The target was cysteine-rich DPF motif domain-containing protein 1 from Otophysi, and the sequence used may represent a single domain of it. Its binding site was formed by strands and neighbouring loops, and the binder was a 122-residue nanobody (VHH).

Target sequence: MDTSEGTVIGVFTCEQCDLSSPYTFYGQKPPNTRAIVLLEECYGMRDPFNPEREKFLVLGSKCCLCKKTVCVGTECSIFYTKRFCLPCVREHLEQFPEQIQMELAKKKTAKKM

Starting binder sequence: QVQLQESGGGLVQAGGSLRLSCAKSGRGYSIVGMGWFRQAPGKEREFVAAIFWNGGITNYADSVKGRFTILRDKGMNTAYLQMNSLEPEDTAVYYCAADLFNYKLNSLSLFWGQGTQVTVSS

The predicted pose of the binder on its target:
């Protein structure tokens, strides 16, 4: 593998969990992919363990409501047509489908062990 | 200077378990991810498993899903590959790989360990 291939554009930081990672692209069209167009502009990087170089990892994107940068982790955001950070989902809960409401209710009642 | 210290290989009977370790040492780099590849005699090196350091996202080759688990200990700069239900087809040299970020050079580099033999007898 070429050690200089992953030119870094900047550092992605999730404003919910403080996850921090270099990123190598921002946008809807990851580099070195044939026909993949993401549903929104995302921060991403090359897959460090894929020798084909046609695959990538999505790190996160901006919450469509509050514009905070949030990672794709399920403790930080959800994707429903666009990315929403969990605080914004909770603040506007009734505007989301019932299945999403139930999933968030499970998280609030997570086991205390 | 960066070093990847591997351990945990050996000989085991089919159905058995082994746990590989890979510890990164050296200054000037931060870990973005760690993983394992393996190479059996006469075959191409193939991906086994990887873990993204921040967030803990894992990926597995289809041939090991459900049997292998990759874990990390951020404080020890170490990844572990728990290999259960081993089959003779898992016999290979397993290479730790670490994707490391050098903030001074603003670059990513993939570093490789020396390899660890895993042999599964029938």
């Amino acid at each position: 593998m070429d050690t200089s291939e992953g030119t870094v554009i900047g550092v992605f930081t999730c404003e919910q969990c403080d996850l921090s990672s270099p990123y190598t692209f921002y946008g809807q069209k990851p580099p070195n992919t044939r026909a993949i167009v993401l549903l929104e502009e995302c921060y991403g990087m090359r897959d460090p363990f894929n020798p084909e170089r046609e695959k990538f990892l999505v790190l996160g994107s901006k919450c469509c409501l509050c514009k905070k940068t949030v990672c794709v982790g399920t403790e930080c955001s959800i994707f429903y047509t666009k990315r929403f950070c969990l605080p914004c989902v909770r603040e506007h809960l009734e505007q989301f489908p019932e299945q999403i409401q139930m999933e968030l209710a499970k998280k609030k009642t997570a086991k205390k062990m | 200077q960066v070093q990847l210290q591997e351990s945990g290989g050996g000989l085991v009977q089919a159905g058995g378990s082994l746990r590989l370790s890979c510890a990164k040492s050296g200054r000037g780099y931060s870990i973005v991810g760690m993983g394992w590849f393996r190479q059996a005699p006469g075959k191409e090196r193939e991906f086994v498993a990887a873990i993204f350091w921040n967030g803990g996202i894992t990926n597995y080759a289809d041939s090991v899903k459900g049997r292998f688990t990759i874990l990390r200990d951020k404080g020890m700069n170490t990844a572990y590959l728990q290999m259960n239900s081993l089959e003779p087809e898992d016999t290979a040299v397993y290479y730790c790989a670490a994707d490391l970020f050098n903030y001074k050079l603003n670059s990513l580099s993939l570093f490789w360990g020396q390899g660890t033999q895993v042999t599964v007898s029938s």

All structures and binding effects were model predictions, and experiments might show otherwise. Residues were numbered sequentially along each chain, not by an antibody scheme.

In the starting design, binder Phe37 and Phe47 (framework), Ala50 (CDR2) and Leu110 (CDR3) surrounded target Phe49. Binder Val32 (CDR1) rested on target Pro22 and Met45. CDR2 also met target Leu19, Ser20 and Leu57, while CDR3 reached target Gly6, Val8, Pro22, Arg46 and Pro48. Each trial applied one or two swaps to the best design so far.

## Trial 1: L110H

The L110H variant was expected to bind more weakly than the starting design. Binder Leu110 had lain against target Phe49, whereas the histidine variant could not be placed reliably. A polar imidazole may have been a poorer partner for that phenyl ring than an aliphatic side chain. Leucine was retained.

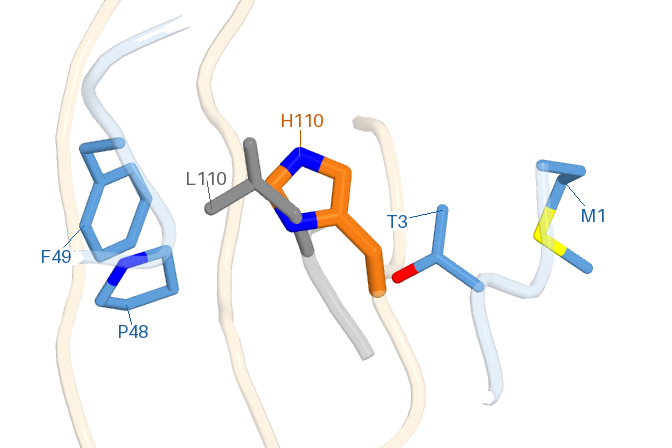
L110H is shown with target Pro48 and Phe49, with the old side chain gray, the new one orange and target residues blue. The close-ups each come from a single predicted structure, whose polar contacts are dashed; the text counts only contacts that most of the models share.

## Trial 2: S107L

Relative to the starting design, S107L in CDR3 was predicted to favor complex formation. Serine had only grazed target Gly6, whereas leucine rested against target Glu5. Binder Leu110 gained a backbone hydrogen bond with target Ser4 and packing against target Ser4 and Pro48, while the binder's Asn106 side chain lost its hold on target Val8. The benefit may have come from this resettling of the loop. S107L was carried forward.

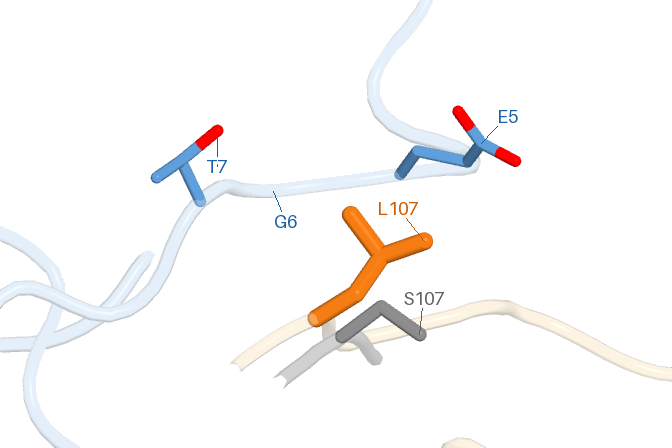
S107L is shown with target Glu5, Gly6 and Thr7.

## Trial 3: M34V+L107N

M34V+L107N gave a binder modelled as on par with the best design so far. Binder position 34 in CDR1 stayed at the fringe of target Phe49. Binder Asn107 gave up leucine's packing on target Glu5, suggesting that this contact was dispensable. Binder Asn106 regained target Val8, perhaps offsetting packing lost by binder Leu108 and Leu110. Neither swap was kept.

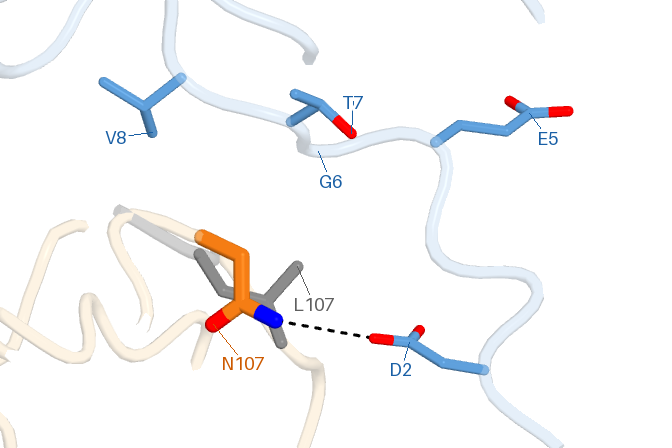
L107N is shown with target Glu5, Gly6, Thr7 and Val8.

## Trial 4: F52P

F52P was predicted to impair binding severely. Binder Phe52 had covered target Leu57, and the proline variant had no dependable binding geometry. Proline removes the aromatic surface and constrains the backbone, either of which could have disrupted CDR2. The swap was discarded.

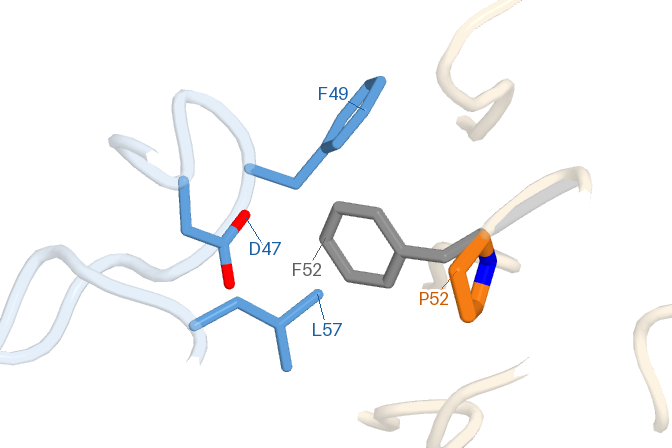
F52P, laid onto the earlier design's pose, is shown with target Asp47, Phe49 and Leu57.

## Trial 5: G35S

After G35S, computed binding deteriorated sharply. Binder Gly35 in CDR1 had made only marginal contact with target Phe49, yet with serine the arrangement of the complex became uncertain. The absence of a side chain may have left room for the target's ring or for the binder residues around it. Glycine was retained.

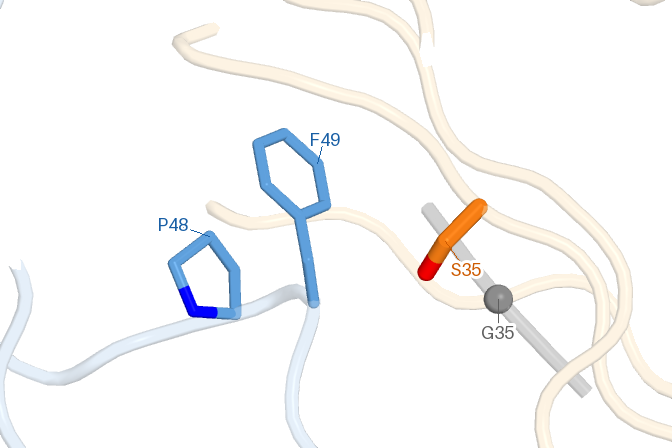
G35S is shown with target Pro48 and Phe49.

## Trial 6: G55N+F101M

The G55N+F101M variant was expected to bind far more weakly than the best design so far. Binder Gly55 in CDR2 had skimmed target Leu19, and binder Phe101 in CDR3 had pressed against target Val8 and Pro22. The variant yielded no trustworthy complex. Loss of glycine's backbone freedom or of the flat ring could have been responsible, but the swaps were not separated. Both were dropped.

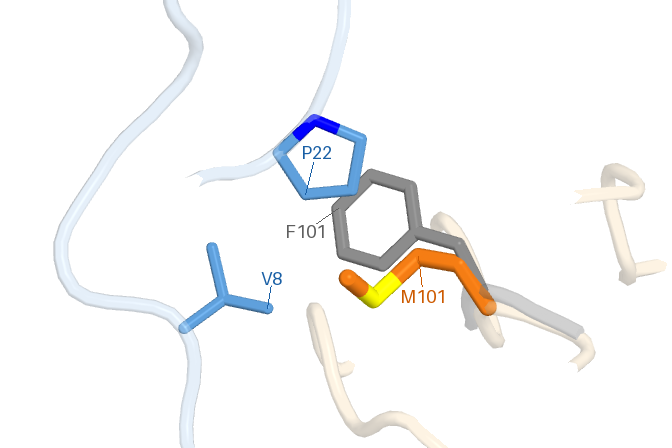
F101M, laid onto the earlier design's pose, is shown with target Val8 and Pro22.

## Trial 7: V32I+D99E

Relative to the best design so far, V32I+D99E seemed in the model to disfavor complex formation. Binder Ile32 still met target Pro22 and Met45, and binder Glu99 in CDR3 preserved aspartate's salt bridge to target Arg46 and packing on target Pro48 and Phe49. Only the packing of binder Leu110 on target Ser4 disappeared, so the contacts explained little. Each swap added a carbon, possibly straining a close fit. Neither was kept.

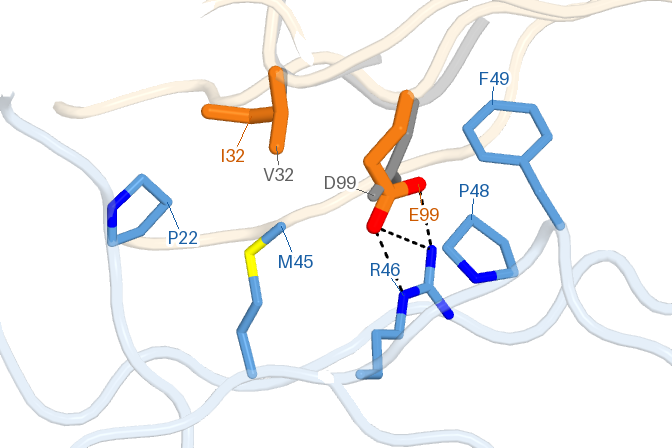
V32I+D99E is shown with target Pro22, Met45, Arg46, Pro48 and Phe49.

## Trial 8: L107D

L107D gave a binder predicted to be much looser than the best design so far. Leucine's packing on target Glu5 gave way to glancing contacts with target Glu5, Gly6 and Thr7. Binder Leu110 no longer packed against target Ser4, although binder Asn106 gained a hydrogen bond to the backbone of target Val8. Since similarly sized but neutral asparagine had been tolerated alongside M34V, repulsion from target Glu5 was a plausible cause. The swap was discarded.

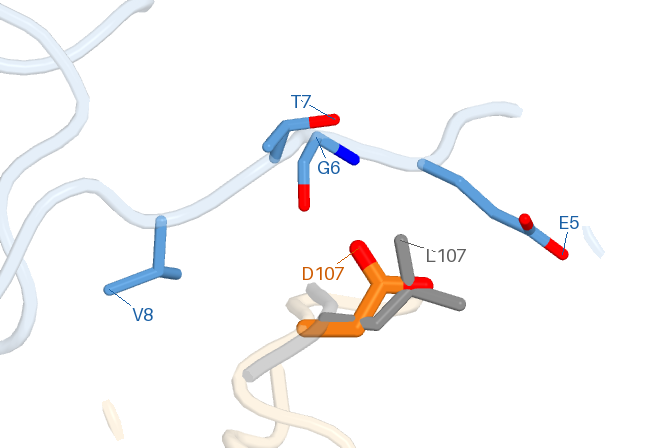
L107D is shown with target Glu5, Gly6, Thr7 and Val8.

## Trial 9: N59S

N59S probably made no real difference to modelled binding. Binder Asn59 in CDR2 had brushed target Asn50, and serine lightly touched target Asn50 and Arg53. Binder Leu108 lost its packing on target Pro22 at no evident cost. Either small polar residue appeared to suit this peripheral position, and asparagine stayed.

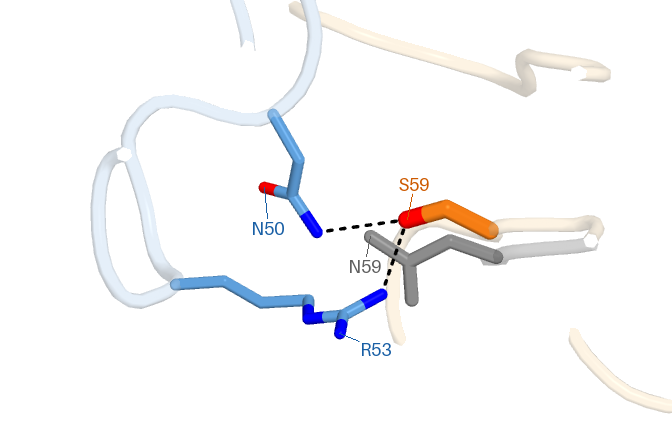
N59S is shown with target Asn50 and Arg53.

## Trial 10: S109Y

Predicted binding fell steeply after S109Y. Binder Ser109 in CDR3 had sat just within reach of target Ser4, Glu5 and Arg46, and the tyrosine variant could not be positioned with confidence. A bulky ring may not have fitted between the loop and the target. Serine was retained.

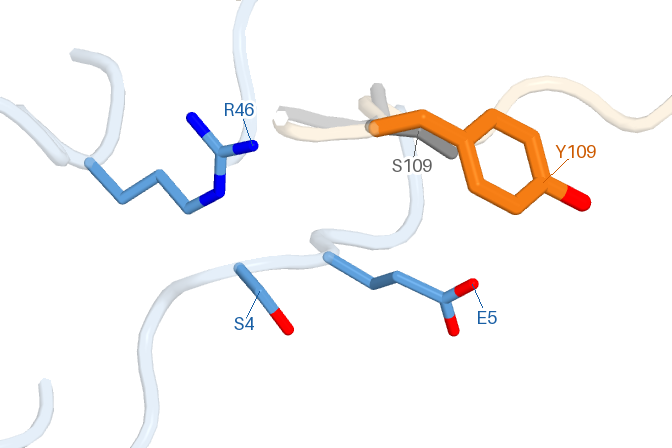
S109Y, laid onto the earlier design's pose, is shown with target Ser4, Glu5 and Arg46.

## Trial 11: V32W+F101I

The V32W+F101I variant was expected to show much weaker binding than the best design so far. Binder Val32 and Phe101 had both leaned on target Pro22, also reaching target Met45 and Val8, respectively. No reliable complex emerged after the swaps. Tryptophan may have crowded this patch, or isoleucine may have covered it less well. Neither was carried forward.

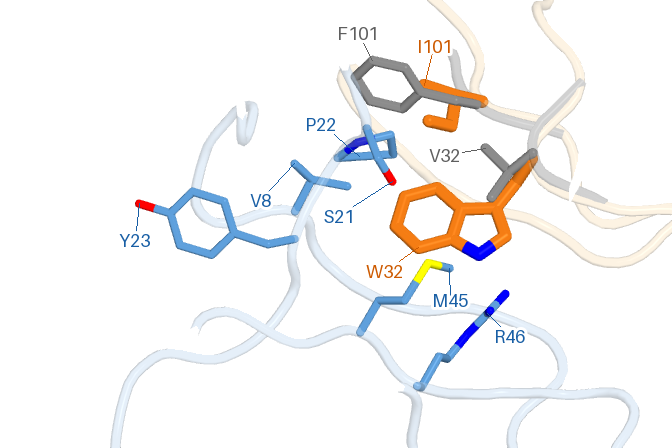
V32W+F101I, laid onto the earlier design's pose, is shown with target Val8, Pro22 and Met45.

## Trial 12: I57N+D99L

Compared with the best design so far, I57N+D99L was computed to disfavor complex formation strongly. Binder Ile57 in CDR2 had had no persistent target contact, whereas binder Asp99 had paired with target Arg46 and lain against target Pro48 and Phe49. The variant's placement was uncertain. A bulkier, nonpolar leucine beside the arginine may have been costly, although I57N could also have contributed. Both swaps were dropped.

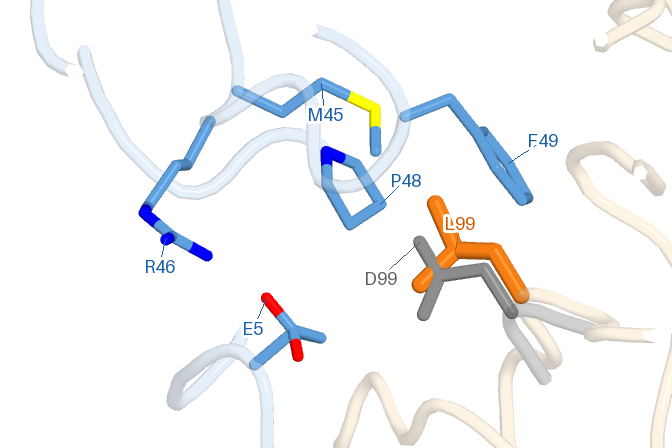
D99L is shown with target Arg46, Pro48 and Phe49.

## Trial 13: N54V+N106F

N54V+N106F gave a binder predicted to be tighter than the best design so far. In CDR2, Asn54 had touched target Leu19 and hydrogen-bonded to the backbone of target Ser20. Valine instead nestled among target Phe12, Leu19, Ser20, Ser21, Leu59 and Cys71. In CDR3, position 106 exchanged a backbone hydrogen bond with target Val8 for packing across target Val8, Gly10 and Val11.

Binder Phe52, Ile57 and Lys74 gained contacts with target Pro48, Val72 and Leu19, respectively. Binder Leu107 left target Glu5, and CDR3 lost backbone hydrogen bonds to target Ser4 and Gly6. Burial of nonpolar surface plausibly outweighed these losses, though neither swap could be credited alone. Both were carried forward.

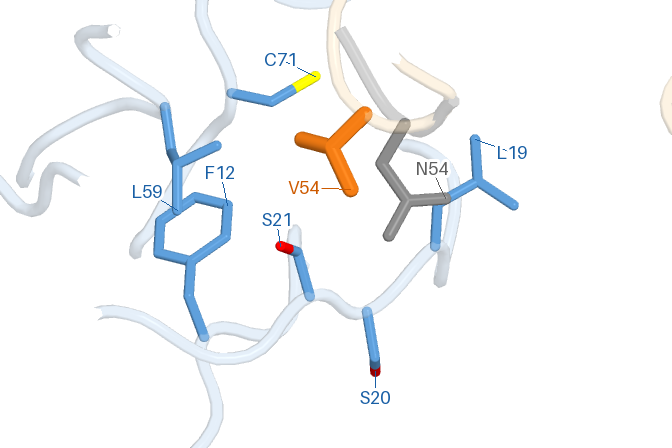
N54V is shown with target Phe12, Leu19, Ser20, Ser21, Leu59 and Cys71, with the old binder laid onto the new pose.

## Trial 14: A50Q

A50Q was predicted to impair binding. Like alanine, binder Gln50 lay against target Phe49, and it added a hydrogen bond to target Asp47. The contacts alone did not explain the decline, but fitting a larger polar group beside the ring may have cost more than the bond returned. Alanine was retained.

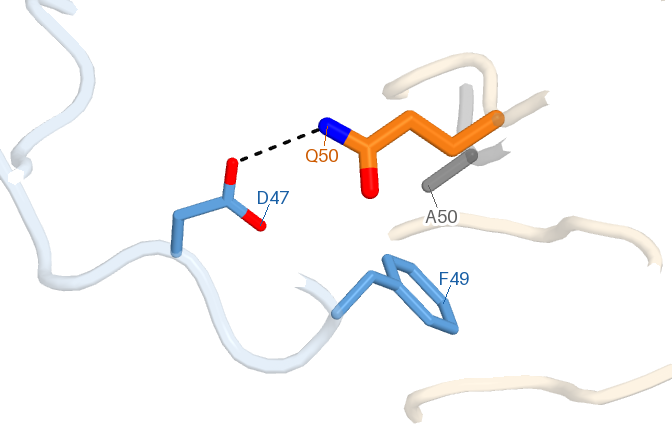
A50Q is shown with target Asp47 and Phe49.

## Trial 15: V54F

Computed binding remained comparable after V54F. Phenylalanine occupied the same patch as valine, including target Phe12, Leu19 and Leu59. CDR3 recovered backbone hydrogen bonds with target Gly6 and Val8, but binder Phe52, Ile57 and Lys74 lost their recently gained contacts. The larger ring appeared to redistribute the interface without net benefit, and valine stayed.

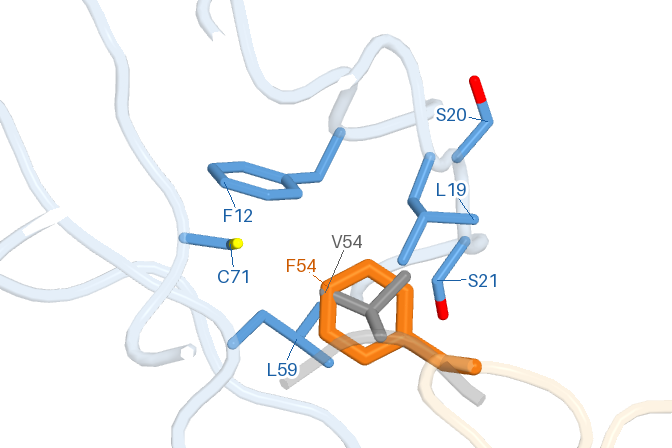
V54F is shown with target Phe12, Leu19, Ser20, Ser21, Leu59 and Cys71.

## Trial 16: D99S

The D99S variant was expected to bind more strongly than the best design so far. Serine kept aspartate's packing on target Pro48 and Phe49 but gave up the salt bridge to target Arg46, which also lost contact with binder Leu108. The ion pair may not have repaid the cost of stripping water from a carboxylate. A preference for a small residue would also fit the earlier glutamate and leucine variants, although each carried a second swap. D99S was carried forward.

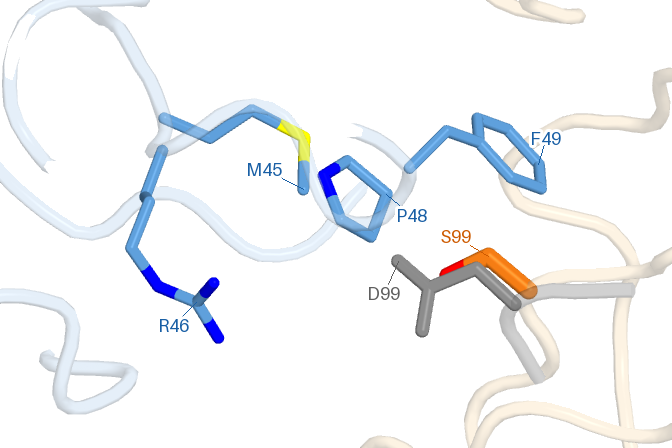
D99S is shown with target Met45, Arg46, Pro48 and Phe49.

## Trial 17: L107T+L110I

Relative to the best design so far, L107T+L110I seemed to leave modelled complex formation unaffected. Neither leucine nor threonine at binder position 107 held a lasting target contact, and binder Ile110 met target Phe49 as leucine had. The interface thus appeared to keep its chemistry. The pair was not adopted.

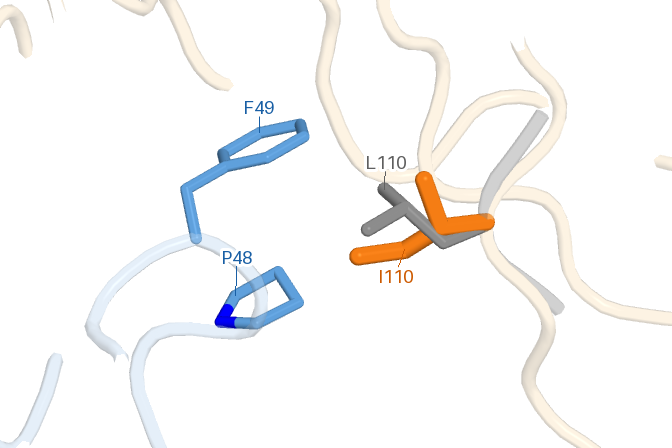
L110I is shown with target Pro48 and Phe49.

## Trial 18: L110I

L110I alone gave a binder predicted to be on par with the best design so far. Isoleucine retained the contact with target Phe49 and added target Pro48 without evident gain. Together with the histidine result, this suggested that aliphatic character mattered more than branching. Leucine stayed.

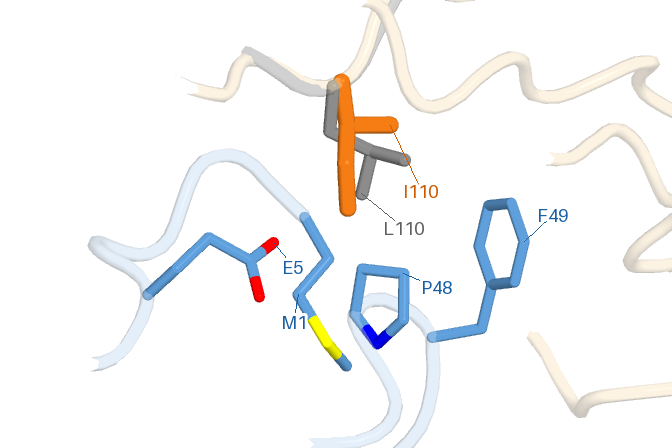
L110I is shown with target Met1, Glu5, Pro48 and Phe49.

## Trial 19: L107T

L107T alone probably made no difference to predicted binding. Neither side chain engaged the target consistently. The position had mattered while it lay beside target Glu5, but apparently became more permissive once that contact was lost with N54V+N106F. The swap was not kept.

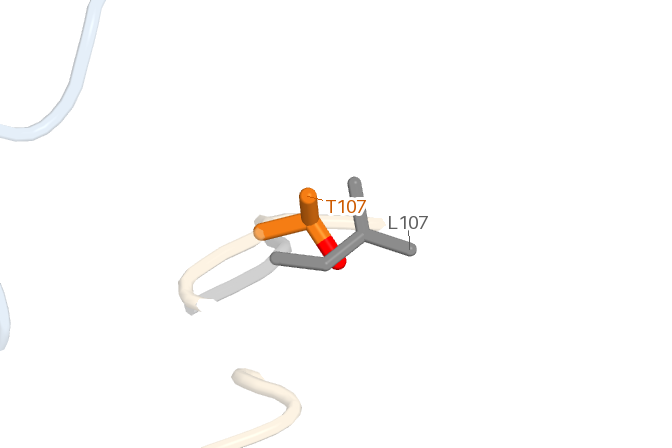
L107T is shown with no target residue close enough to be drawn.

## Final design and target preferences

The best design overall came from trial 16 and carried N54V+D99S+N106F+S107L. It was predicted to bind far better than the starting design, with a confidently modelled interface.

Final binder sequence: QVQLQESGGGLVQAGGSLRLSCAKSGRGYSIVGMGWFRQAPGKEREFVAAIFWVGGITNYADSVKGRFTILRDKGMNTAYLQMNSLEPEDTAVYYCAASLFNYKLFLLSLFWGQGTQVTVSS

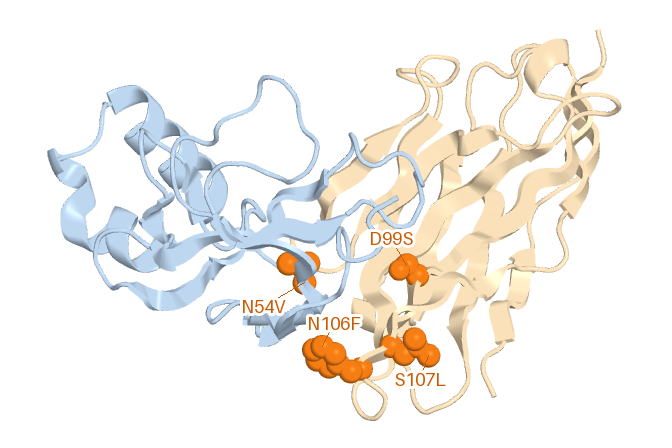
The final complex is shown with the target pale blue, the binder pale orange and side chains that differ from the start as orange spheres.

The predictions favored a largely nonpolar interface around target Phe49, which was enclosed by binder Phe37, Phe47, Ala50, Phe52, Ala97, Ser99 and Leu110. Near that ring, they preferred small binder residues (Gly35, Ala50 and Ser99), leucine or isoleucine at position 110, and retention of Phe52, which also covered target Leu57.

The patch around target Phe12, Leu19 and Leu59 suited a hydrophobic residue at binder position 54, with valine and phenylalanine faring alike. The surface spanning target Val8, Pro22 and Met45 was covered by binder Val32, Phe101, Phe106 and Leu108, although the first three were changed only in paired swaps and the last not at all. Binder positions 59 and 107 tolerated neutral polar replacements.

The predictions argued against larger polar side chains at binder positions 35 and 50, histidine at 110, proline at 52, a bulky ring at 109, and a negative charge at 107 while it neighboured target Glu5. Paired swaps that enlarged binder position 32 or 99, or removed the ring at 101, also fared poorly. Overall, close-fitting nonpolar contact was favored over an added hydrogen bond or a preserved salt bridge.